Fitting a nanobody to a RelE/ParE family toxin

How does a binder settle onto a surface where oily side chains sit among charged ones? Covering nonpolar groups is usually favorable, but taking water away from a charge is costly unless a partner replaces it. This type II toxin-antitoxin system RelE/ParE family toxin, from Actinomycetota, poses that problem across a patch of strands, loops and helix.

The target sequence is: MTERRDVRVSAQFFEDLDRQLDTERGHNGEPSAIDFQSIELIEIVEWFATDFDSLPPVFDGRSDYRVLIKNGILVRAMRVVGVLASDGAIELVGLDLDLRMGWD

The starting nanobody is: EVQLVESGGGLVQAGGSLRLSCAASGFNIAFSDNGWYRQAPGKQRVVVASINVLGGITYPDSVKGRFTISRDNAKNTVYLQMNSLKPEDTAVYYCAKSLRIHGRVQEHWGQGTQVTVSS

Predicted complex (target, then binder):
Amino acid sequence: MTERRDVRVSAQFFEDLDRQLDTERGHNGEPSAIDFQSIELIEIVEWFATDFDSLPPVFDGRSDYRVLIKNGILVRAMRVVGVLASDGAIELVGLDLDLRMGWD
Amino acid sequence: EVQLVESGGGLVQAGGSLRLSCAASGFNIAFSDNGWYRQAPGKQRVVVASINVLGGITYPDSVKGRFTISRDNAKNTVYLQMNSLKPEDTAVYYCAKSLRIHGRVQEHWGQGTQVTVSS
Repeated sequence: MTERRDVRVSAQFFEDLDRQLDTERGHNGEPSAIDFQSIELIEIVEWFATDFDSLPPVFDGRSDYRVLIKNGILVRAMRVVGVLASDGAIELVGLDLDLRMGWD
Repeated sequence: EVQLVESGGGLVQAGGSLRLSCAASGFNIAFSDNGWYRQAPGKQRVVVASINVLGGITYPDSVKGRFTISRDNAKNTVYLQMNSLKPEDTAVYYCAKSLRIHGRVQEHWGQGTQVTVSS
């Protein structure tokens, strides 16, 4: 039976977010960091809470770090790394966003 | 074990072309950012192409229009097509993958392949 896990969002995850999105929406329609937290992060947390065991491992030979790669609602796509902590919770520890294609 | 193995380097005349390959094992290139770097003797290693997890691509001005990064996820391989080569492109070329975890960049590097462009 698949159990729902608690999910914690690390300080480093928020530092990653703040490095990539501003506090205010961008002139080209980029979401704010608060927009991301209100919409995208909720979906990310649900994925890790319910589906962690089905996500691919980041490293061969260990299963504690797993990666979610998906298209976003507000962003073009994201890569999220979560780790299974010793207390059984999932800690989100990495966020990379693609807000648009690269110019080339 | 994560491994990156470059191939395709060699000696080429100025104006010529080379295609470098970076065969990856121990991880799926689709899960990380990938890049090509070069290091000339006595100089710092610098990026010449990068491709992120979604295919977003970046080049420095010194190679833009001449170099093209691509990847083949089915072959787990990253490529660098180098056209209109110049003597200043002479360097050891490295492929690398990177992923930020816990606020730190996790990097893996290949051993490098020599590219020499003669005048």

Every structure here is computed, and every verdict on binding comes from a prediction about the interface, with nothing measured. Residues are numbered sequentially along each chain, without an antibody numbering scheme. Each step makes substitutions in the binder, starting from the best design so far.

What happens with F31V and R100D together? Phe31 in CDR1 rests on the target's Pro56, Val67 and Ile69, while the binder's Arg100 in CDR3 lies against the similarly charged target Arg19. Predicted binding is weaker. Val31 keeps those nonpolar contacts but loses a backbone hydrogen bond to target Arg79. Asp100 forms a salt bridge with Arg19 yet sits near target Asp16, perhaps trading one repulsion for another. This step cannot separate the two effects.

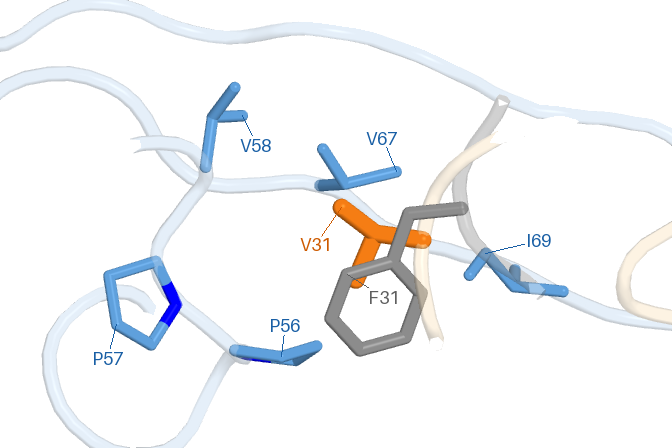
F31V beside target Pro56, Val67 and Ile69, with the old side chain gray, the new one orange and target residues blue. Only one of the repeated predictions is pictured each time, with dashes for its possible hydrogen bonds; the text follows the consensus of the predictions, so the two can differ.

Does I57L matter, at a CDR2 position with no lasting hold on the target? The design ranks about the same. Leucine finds no steady partner either, which probably explains the indifference, and Ile57 stays.

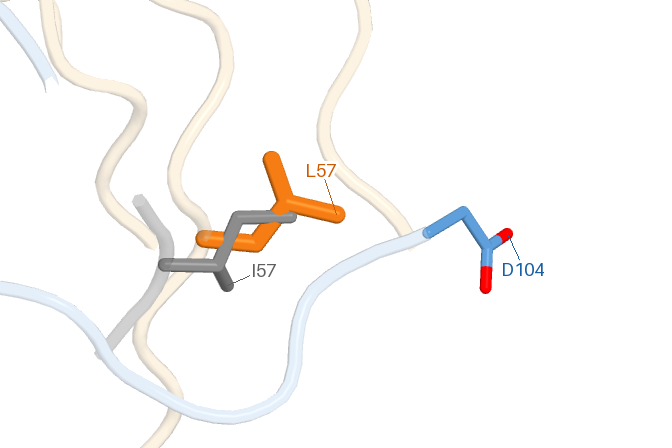
I57L, shown with target Asp104.

How do D33E and Y59D fare? Asp33 in CDR1 forms a salt bridge with target Arg79, while Tyr59 in CDR2 makes no consistent contact. The pair is predicted to diminish binding. Neither new residue engages the target, so the bridge is gone. Glutamate keeps the charge but may be too long to place it well, although Y59D could also contribute.

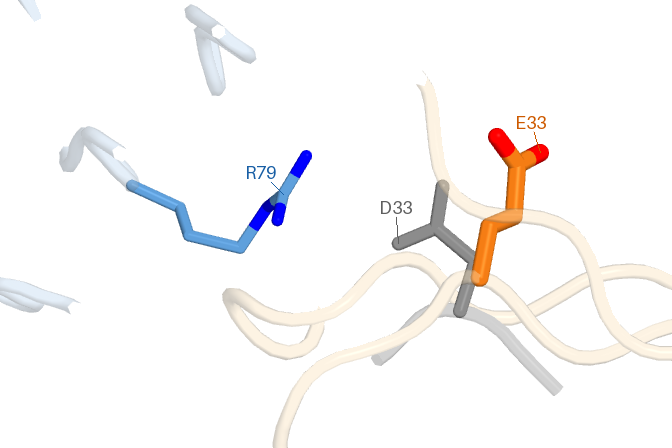
D33E, shown with target Arg79.

What about F31Y, which adds a hydroxyl to the ring lying on target Pro56, Val67 and Ile69? It is predicted to be tolerated, with no clear gain, and is not kept. Tyrosine makes the same contacts, and its hydroxyl apparently finds nothing useful to do.

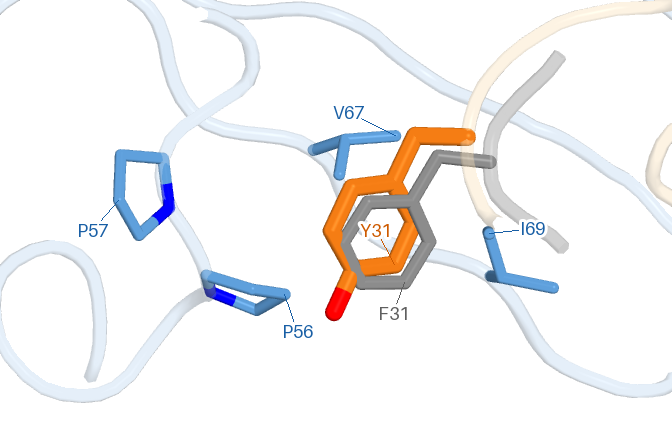
F31Y beside target Pro56, Pro57, Val67 and Ile69.

What does G55Y do in CDR2, where glycine has no regular target partner? Predicted binding is stronger, and Tyr55 is carried forward. It hydrogen bonds to the backbone of target Leu97 and lies against the target's Asp98 and Arg100. Next door, the binder's Leu54 gains contact with target Met78 and Arg79. The large side chain seems to extend the interface onto surface that glycine cannot reach.

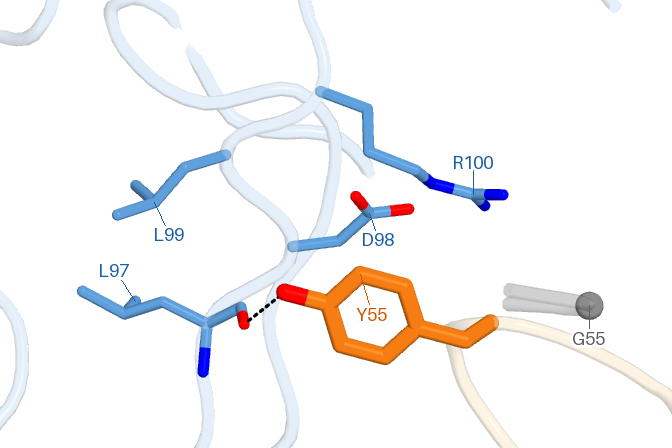
G55Y beside the target's Leu97, Asp98 and Arg100.

How does Y55N compare, putting a smaller polar group in place of the ring that meets target Leu97, Asp98 and Arg100? It ranks worse. Asn55 holds none of those contacts, and the binder's Leu54 loses part of its grip as well. The ability to hydrogen bond is probably of little use here without tyrosine's reach and broad face.

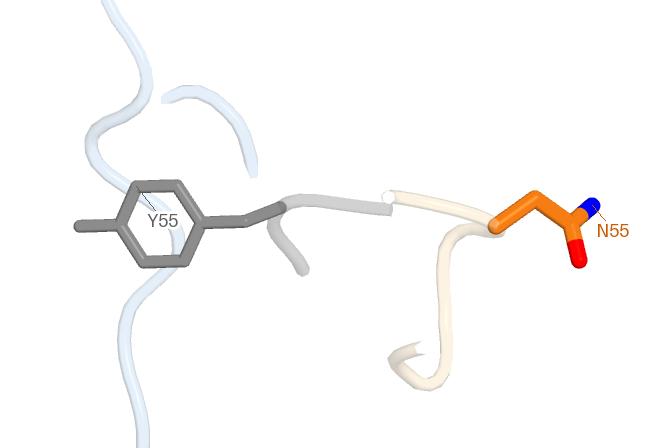
Y55N, with the earlier binder superimposed on the new pose.

What follows from G26E, where the CDR1 backbone hydrogen bonds to target Asp60? This substitution is expected to hurt. Glu26 preserves the bond between the two backbones but loses the other link to Asp60. An acid may be unwelcome beside that aspartate, or the loop may depend on glycine's flexibility.

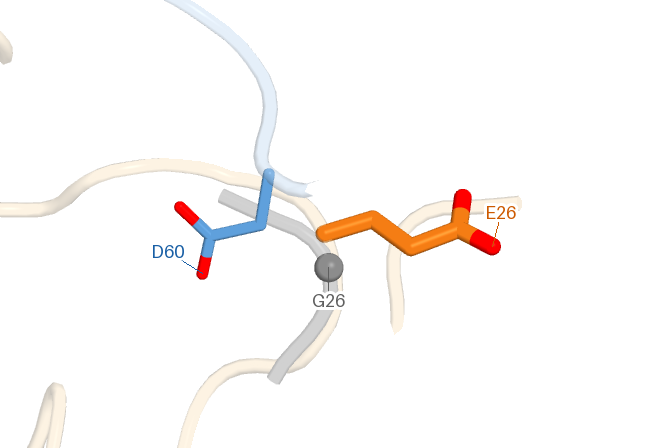
G26E beside target Asp60.

What if Y55G comes with L99F? Tyr55 covers the target around Leu97 and Asp98, and the binder's Leu99 in CDR3 touches target Val58, Arg79 and Val81. Predicted binding is much weaker. Gly55 only grazes the target's Arg100, while Phe99 keeps Val58 but exchanges Arg79 and Val81 for target Phe59. Removing the tyrosine undoes an earlier gain, and the repacking at position 99 may add to the cost.

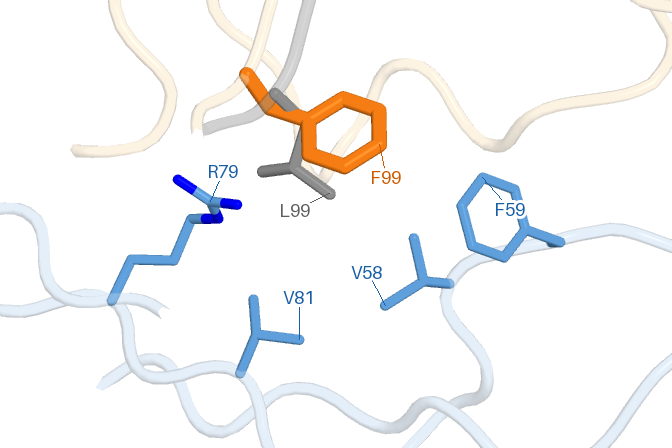
L99F among target Val58, Phe59, Arg79 and Val81.

Does T58N change anything, given that this CDR2 threonine has no stable target contact? Predicted binding is essentially unchanged, so Thr58 stays. Asparagine is similarly unengaged. The binder's Ile101 slips away from target Tyr65, with no evident penalty.

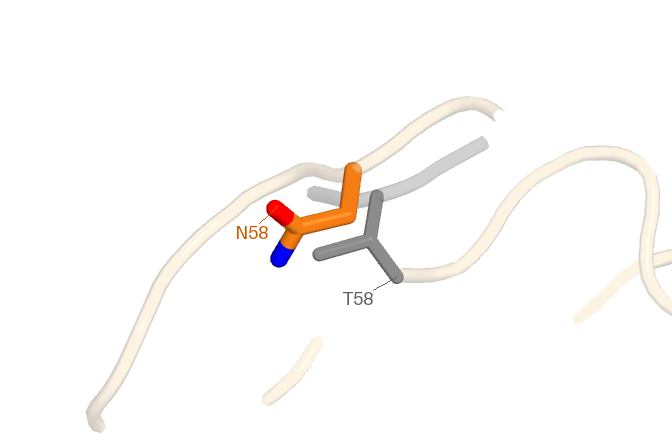
T58N in the binder.

How about N28Y with G103L? Asn28 in CDR1 bonds backbone to backbone with target Val58, and Gly103 in CDR3 just brushes target Gln12 and Val93. The combination ranks far worse. Tyr28 keeps the backbone bond and adds contacts with target Pro57, Phe59 and Asp60, but Leu103 finds no steady partner. The pose shifts, and the binder's Gly26 and Leu54 lose hydrogen bonds. Either larger residue could be responsible, and new local contacts evidently need not improve the whole interface.

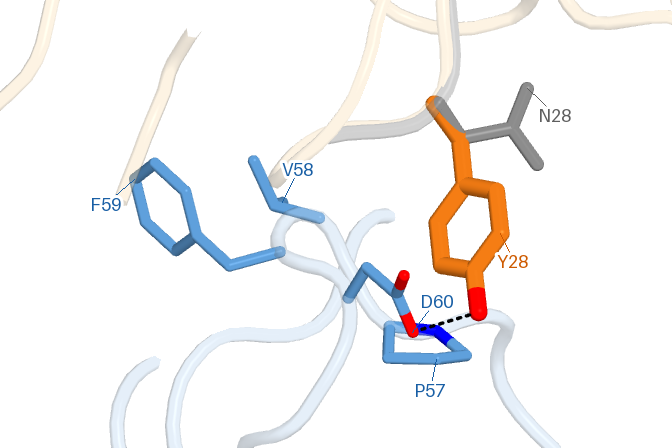
N28Y beside target Pro57, Val58, Phe59 and Asp60.

What comes of adding positive charge through S32K and Y55R? Ser32 in CDR1 skims target Arg79, and Tyr55 lies against the target's Asp98 and Arg100. The pair is predicted to be severely damaging. No reliable bound arrangement emerges, so new contacts cannot be assigned. Repulsion from the target's arginines is a possible cause, as is the loss of the tyrosine ring.

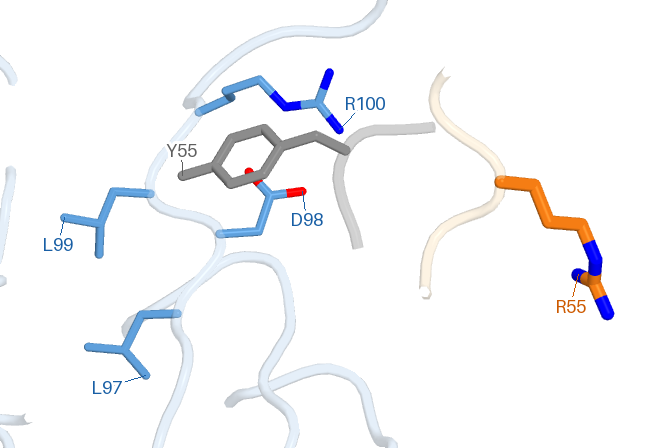
Y55R overlaid on the earlier design's pose, near target Leu97, Asp98 and Arg100.

Where do N52S and I101F lead? Asn52 in CDR2 has no settled contact, while Ile101 in CDR3 sits on target Tyr65, Val81 and Val93. Together they are predicted to boost binding, and both join the best design so far. Phe101 keeps those partners and adds target Phe59, whereas Ser52 only glances off target Arg79. The binder's Arg100 also gains a salt bridge with target Asp16. The ring plausibly fills this hydrophobic patch better, though this step alone cannot divide the credit.

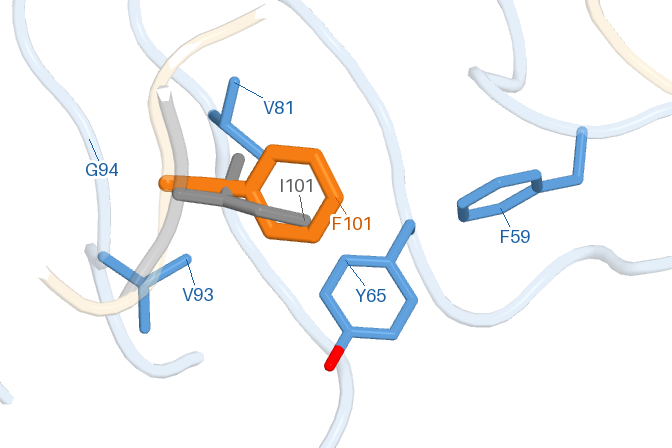
I101F among target Phe59, Tyr65, Val81 and Val93.

What is the effect of F27I with R100E? Phe27 in CDR1 leans on target Val58 and Phe59, and the binder's Arg100 pairs with target Asp16 while sitting near target Arg19. Predicted binding becomes far weaker. Ile27 loses Val58. Glu100 bridges to Arg19 but faces the like charge of Asp16, just as aspartate did. Pairing with Asp16 may be the more valuable option, but the lost CDR1 packing clouds that reading.

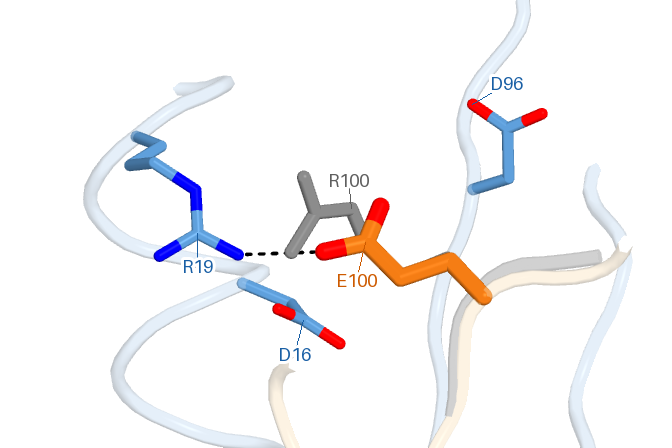
The binder's R100E with target Asp16, Arg19 and Asp96.

And Y55G with F101L? Tyr55 lies along target Leu97 and Asp98, and Phe101 touches target Phe59, Tyr65, Val81 and Val93. This is expected to hurt greatly. Gly55 scarcely reaches the target, Leu101 loses Val93, and the binder's Val2, Phe27 and Asn28 give up contacts with the target's Val58 and Phe59. Removing both rings appears to loosen the interface well beyond their own positions.

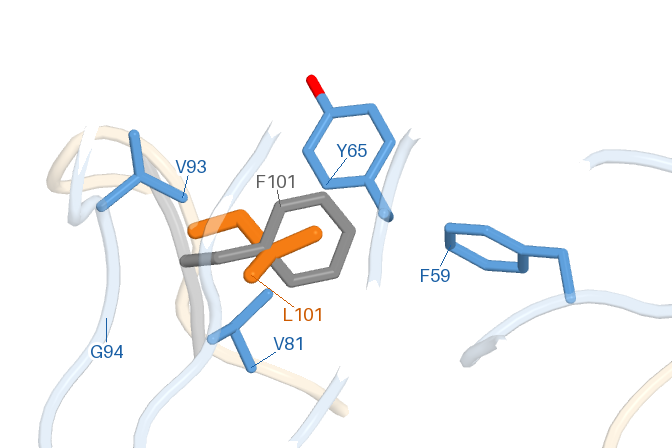
F101L among target Phe59, Tyr65, Val81 and Val93.

What does G103T do alone, at the glycine that lightly touches target Gln12 and Val93? The design ranks far worse. Its placement on the target becomes uncertain, leaving no contacts to interpret. There may be no room for a side chain, or CDR3 may need a backbone shape that glycine adopts most easily.

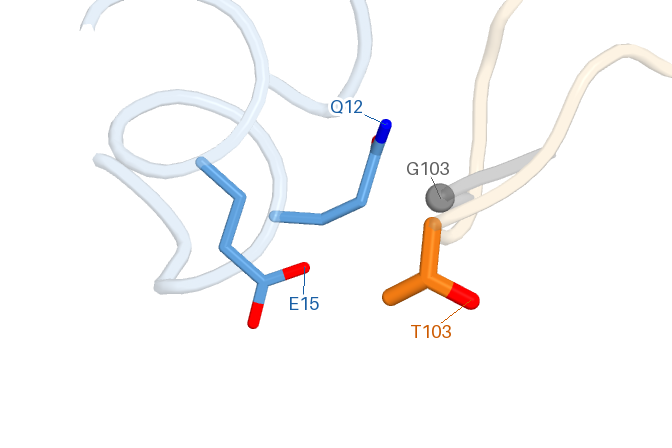
G103T near target Gln12 and Glu15.

How does the design respond to D33S and F101W? Asp33 pairs with target Arg79, and Phe101 occupies the hydrophobic patch around target Tyr65 and Val81. The substitutions are predicted to diminish binding sharply, and no trustworthy pose results. Serine cannot form the salt bridge and tryptophan may be too bulky for the patch, so either or both could be at fault.

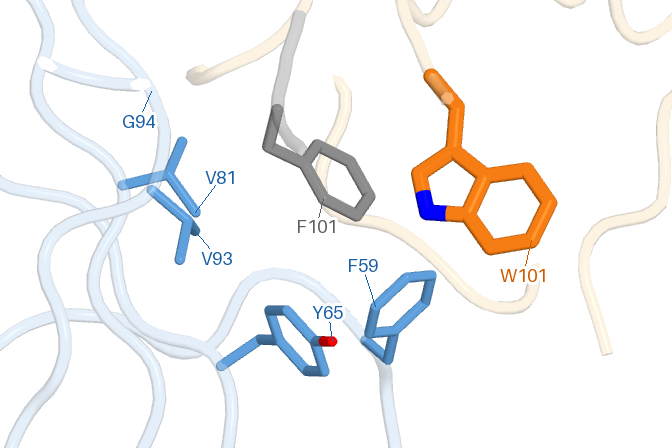
F101W overlaid on the earlier design's pose, with target Phe59, Tyr65, Val81 and Val93.

What if F101I restores isoleucine in place of the ring touching target Phe59, Tyr65, Val81 and Val93, while Ser52 remains? Predicted binding is weaker. Ile101 holds Phe59 and Tyr65 but misses the valines. This isolates position 101 and supports a real contribution from phenylalanine to the earlier predicted gain, probably because its ring spans the whole patch.

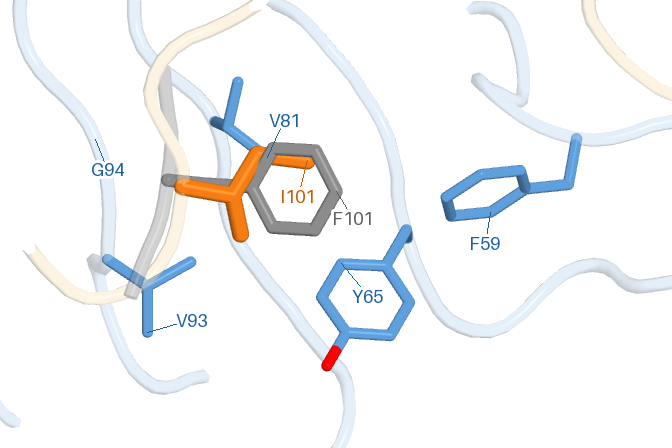
F101I among target Phe59, Tyr65, Val81 and Val93.

How does F31V fare by itself, shrinking the side chain on target Pro56, Val67 and Ile69? It is predicted to be advantageous and is kept. Val31 retains those contacts and the backbone hydrogen bond to target Arg79. The binder's Asn28 gains a hydrogen bond to the backbone of target Pro57, although its Leu54 loses one to the target's Arg100. A compact residue may let CDR1 settle more comfortably. This also points toward R100D as the problem in the first step, though the surrounding design has since changed.

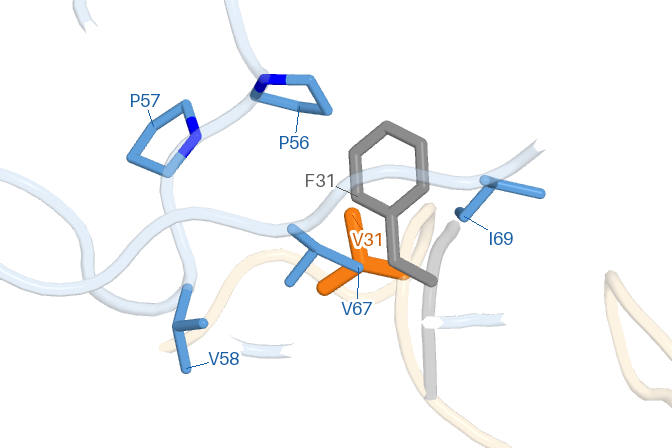
F31V beside target Pro56, Pro57, Val67 and Ile69.

What about G103I, placing a branched nonpolar group where glycine skirts target Gln12 and Val93? Predicted binding is much weaker. Ile103 makes only a faint contact with Gln12, and the binder's Arg100 loses its salt bridge to target Asp16. As with threonine, a side chain here probably disturbs the shape or seating of CDR3.

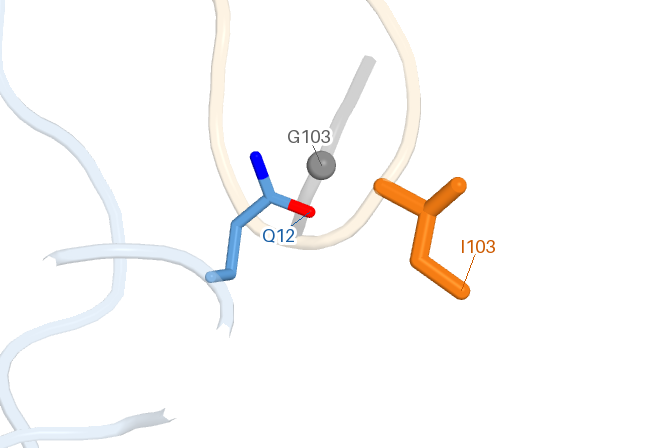
G103I near target Gln12.

The best design overall carries F31V, N52S, G55Y and I101F. It ranks far better than the starting nanobody, and its interface is predicted with confidence.

Its sequence is: EVQLVESGGGLVQAGGSLRLSCAASGFNIAVSDNGWYRQAPGKQRVVVASISVLYGITYPDSVKGRFTISRDNAKNTVYLQMNSLKPEDTAVYYCAKSLRFHGRVQEHWGQGTQVTVSS

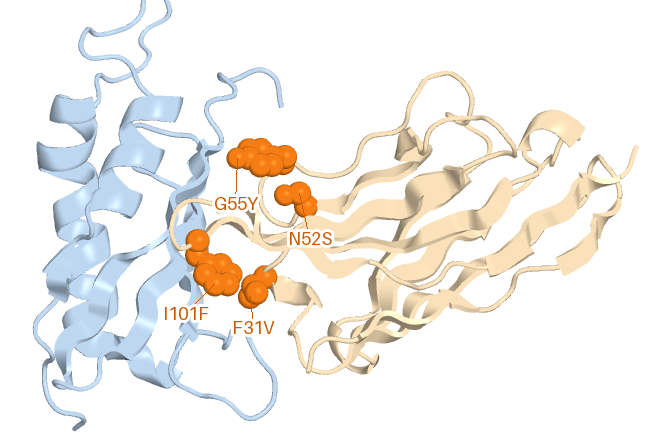
The final complex, with the target pale blue, the binder pale orange and side chains that differ from the start as orange spheres.

The predictions favor a binder that engages this toxin with all three loops. In CDR3, they prefer phenylalanine at 101, across target Phe59, Tyr65, Val81 and Val93. Around it, the binder's Leu99 adds packing, its His102 hydrogen bonds to target Tyr65 and the Val93 backbone, and its Arg100 pairs with target Asp16. In CDR2, they favor tyrosine at 55, reaching target Leu97 and Asp98 beside the nonpolar Val53 and Leu54 of the binder. CDR1 does best with a compact valine at 31, aspartate at 33 facing target Arg79, and Gly26, Phe27 and Asn28 holding the target loop from Pro57 to Asp60.

The clearest things to avoid are bulk at binder position 103, glutamate at 26, and giving up the rings at 55 and 101. Placing an acid at 100 or replacing Asp33 also looks unfavorable, though that evidence comes only from paired substitutions. Conservative changes at binder positions 57 and 58, which have no steady target partner, leave predicted binding about where it is.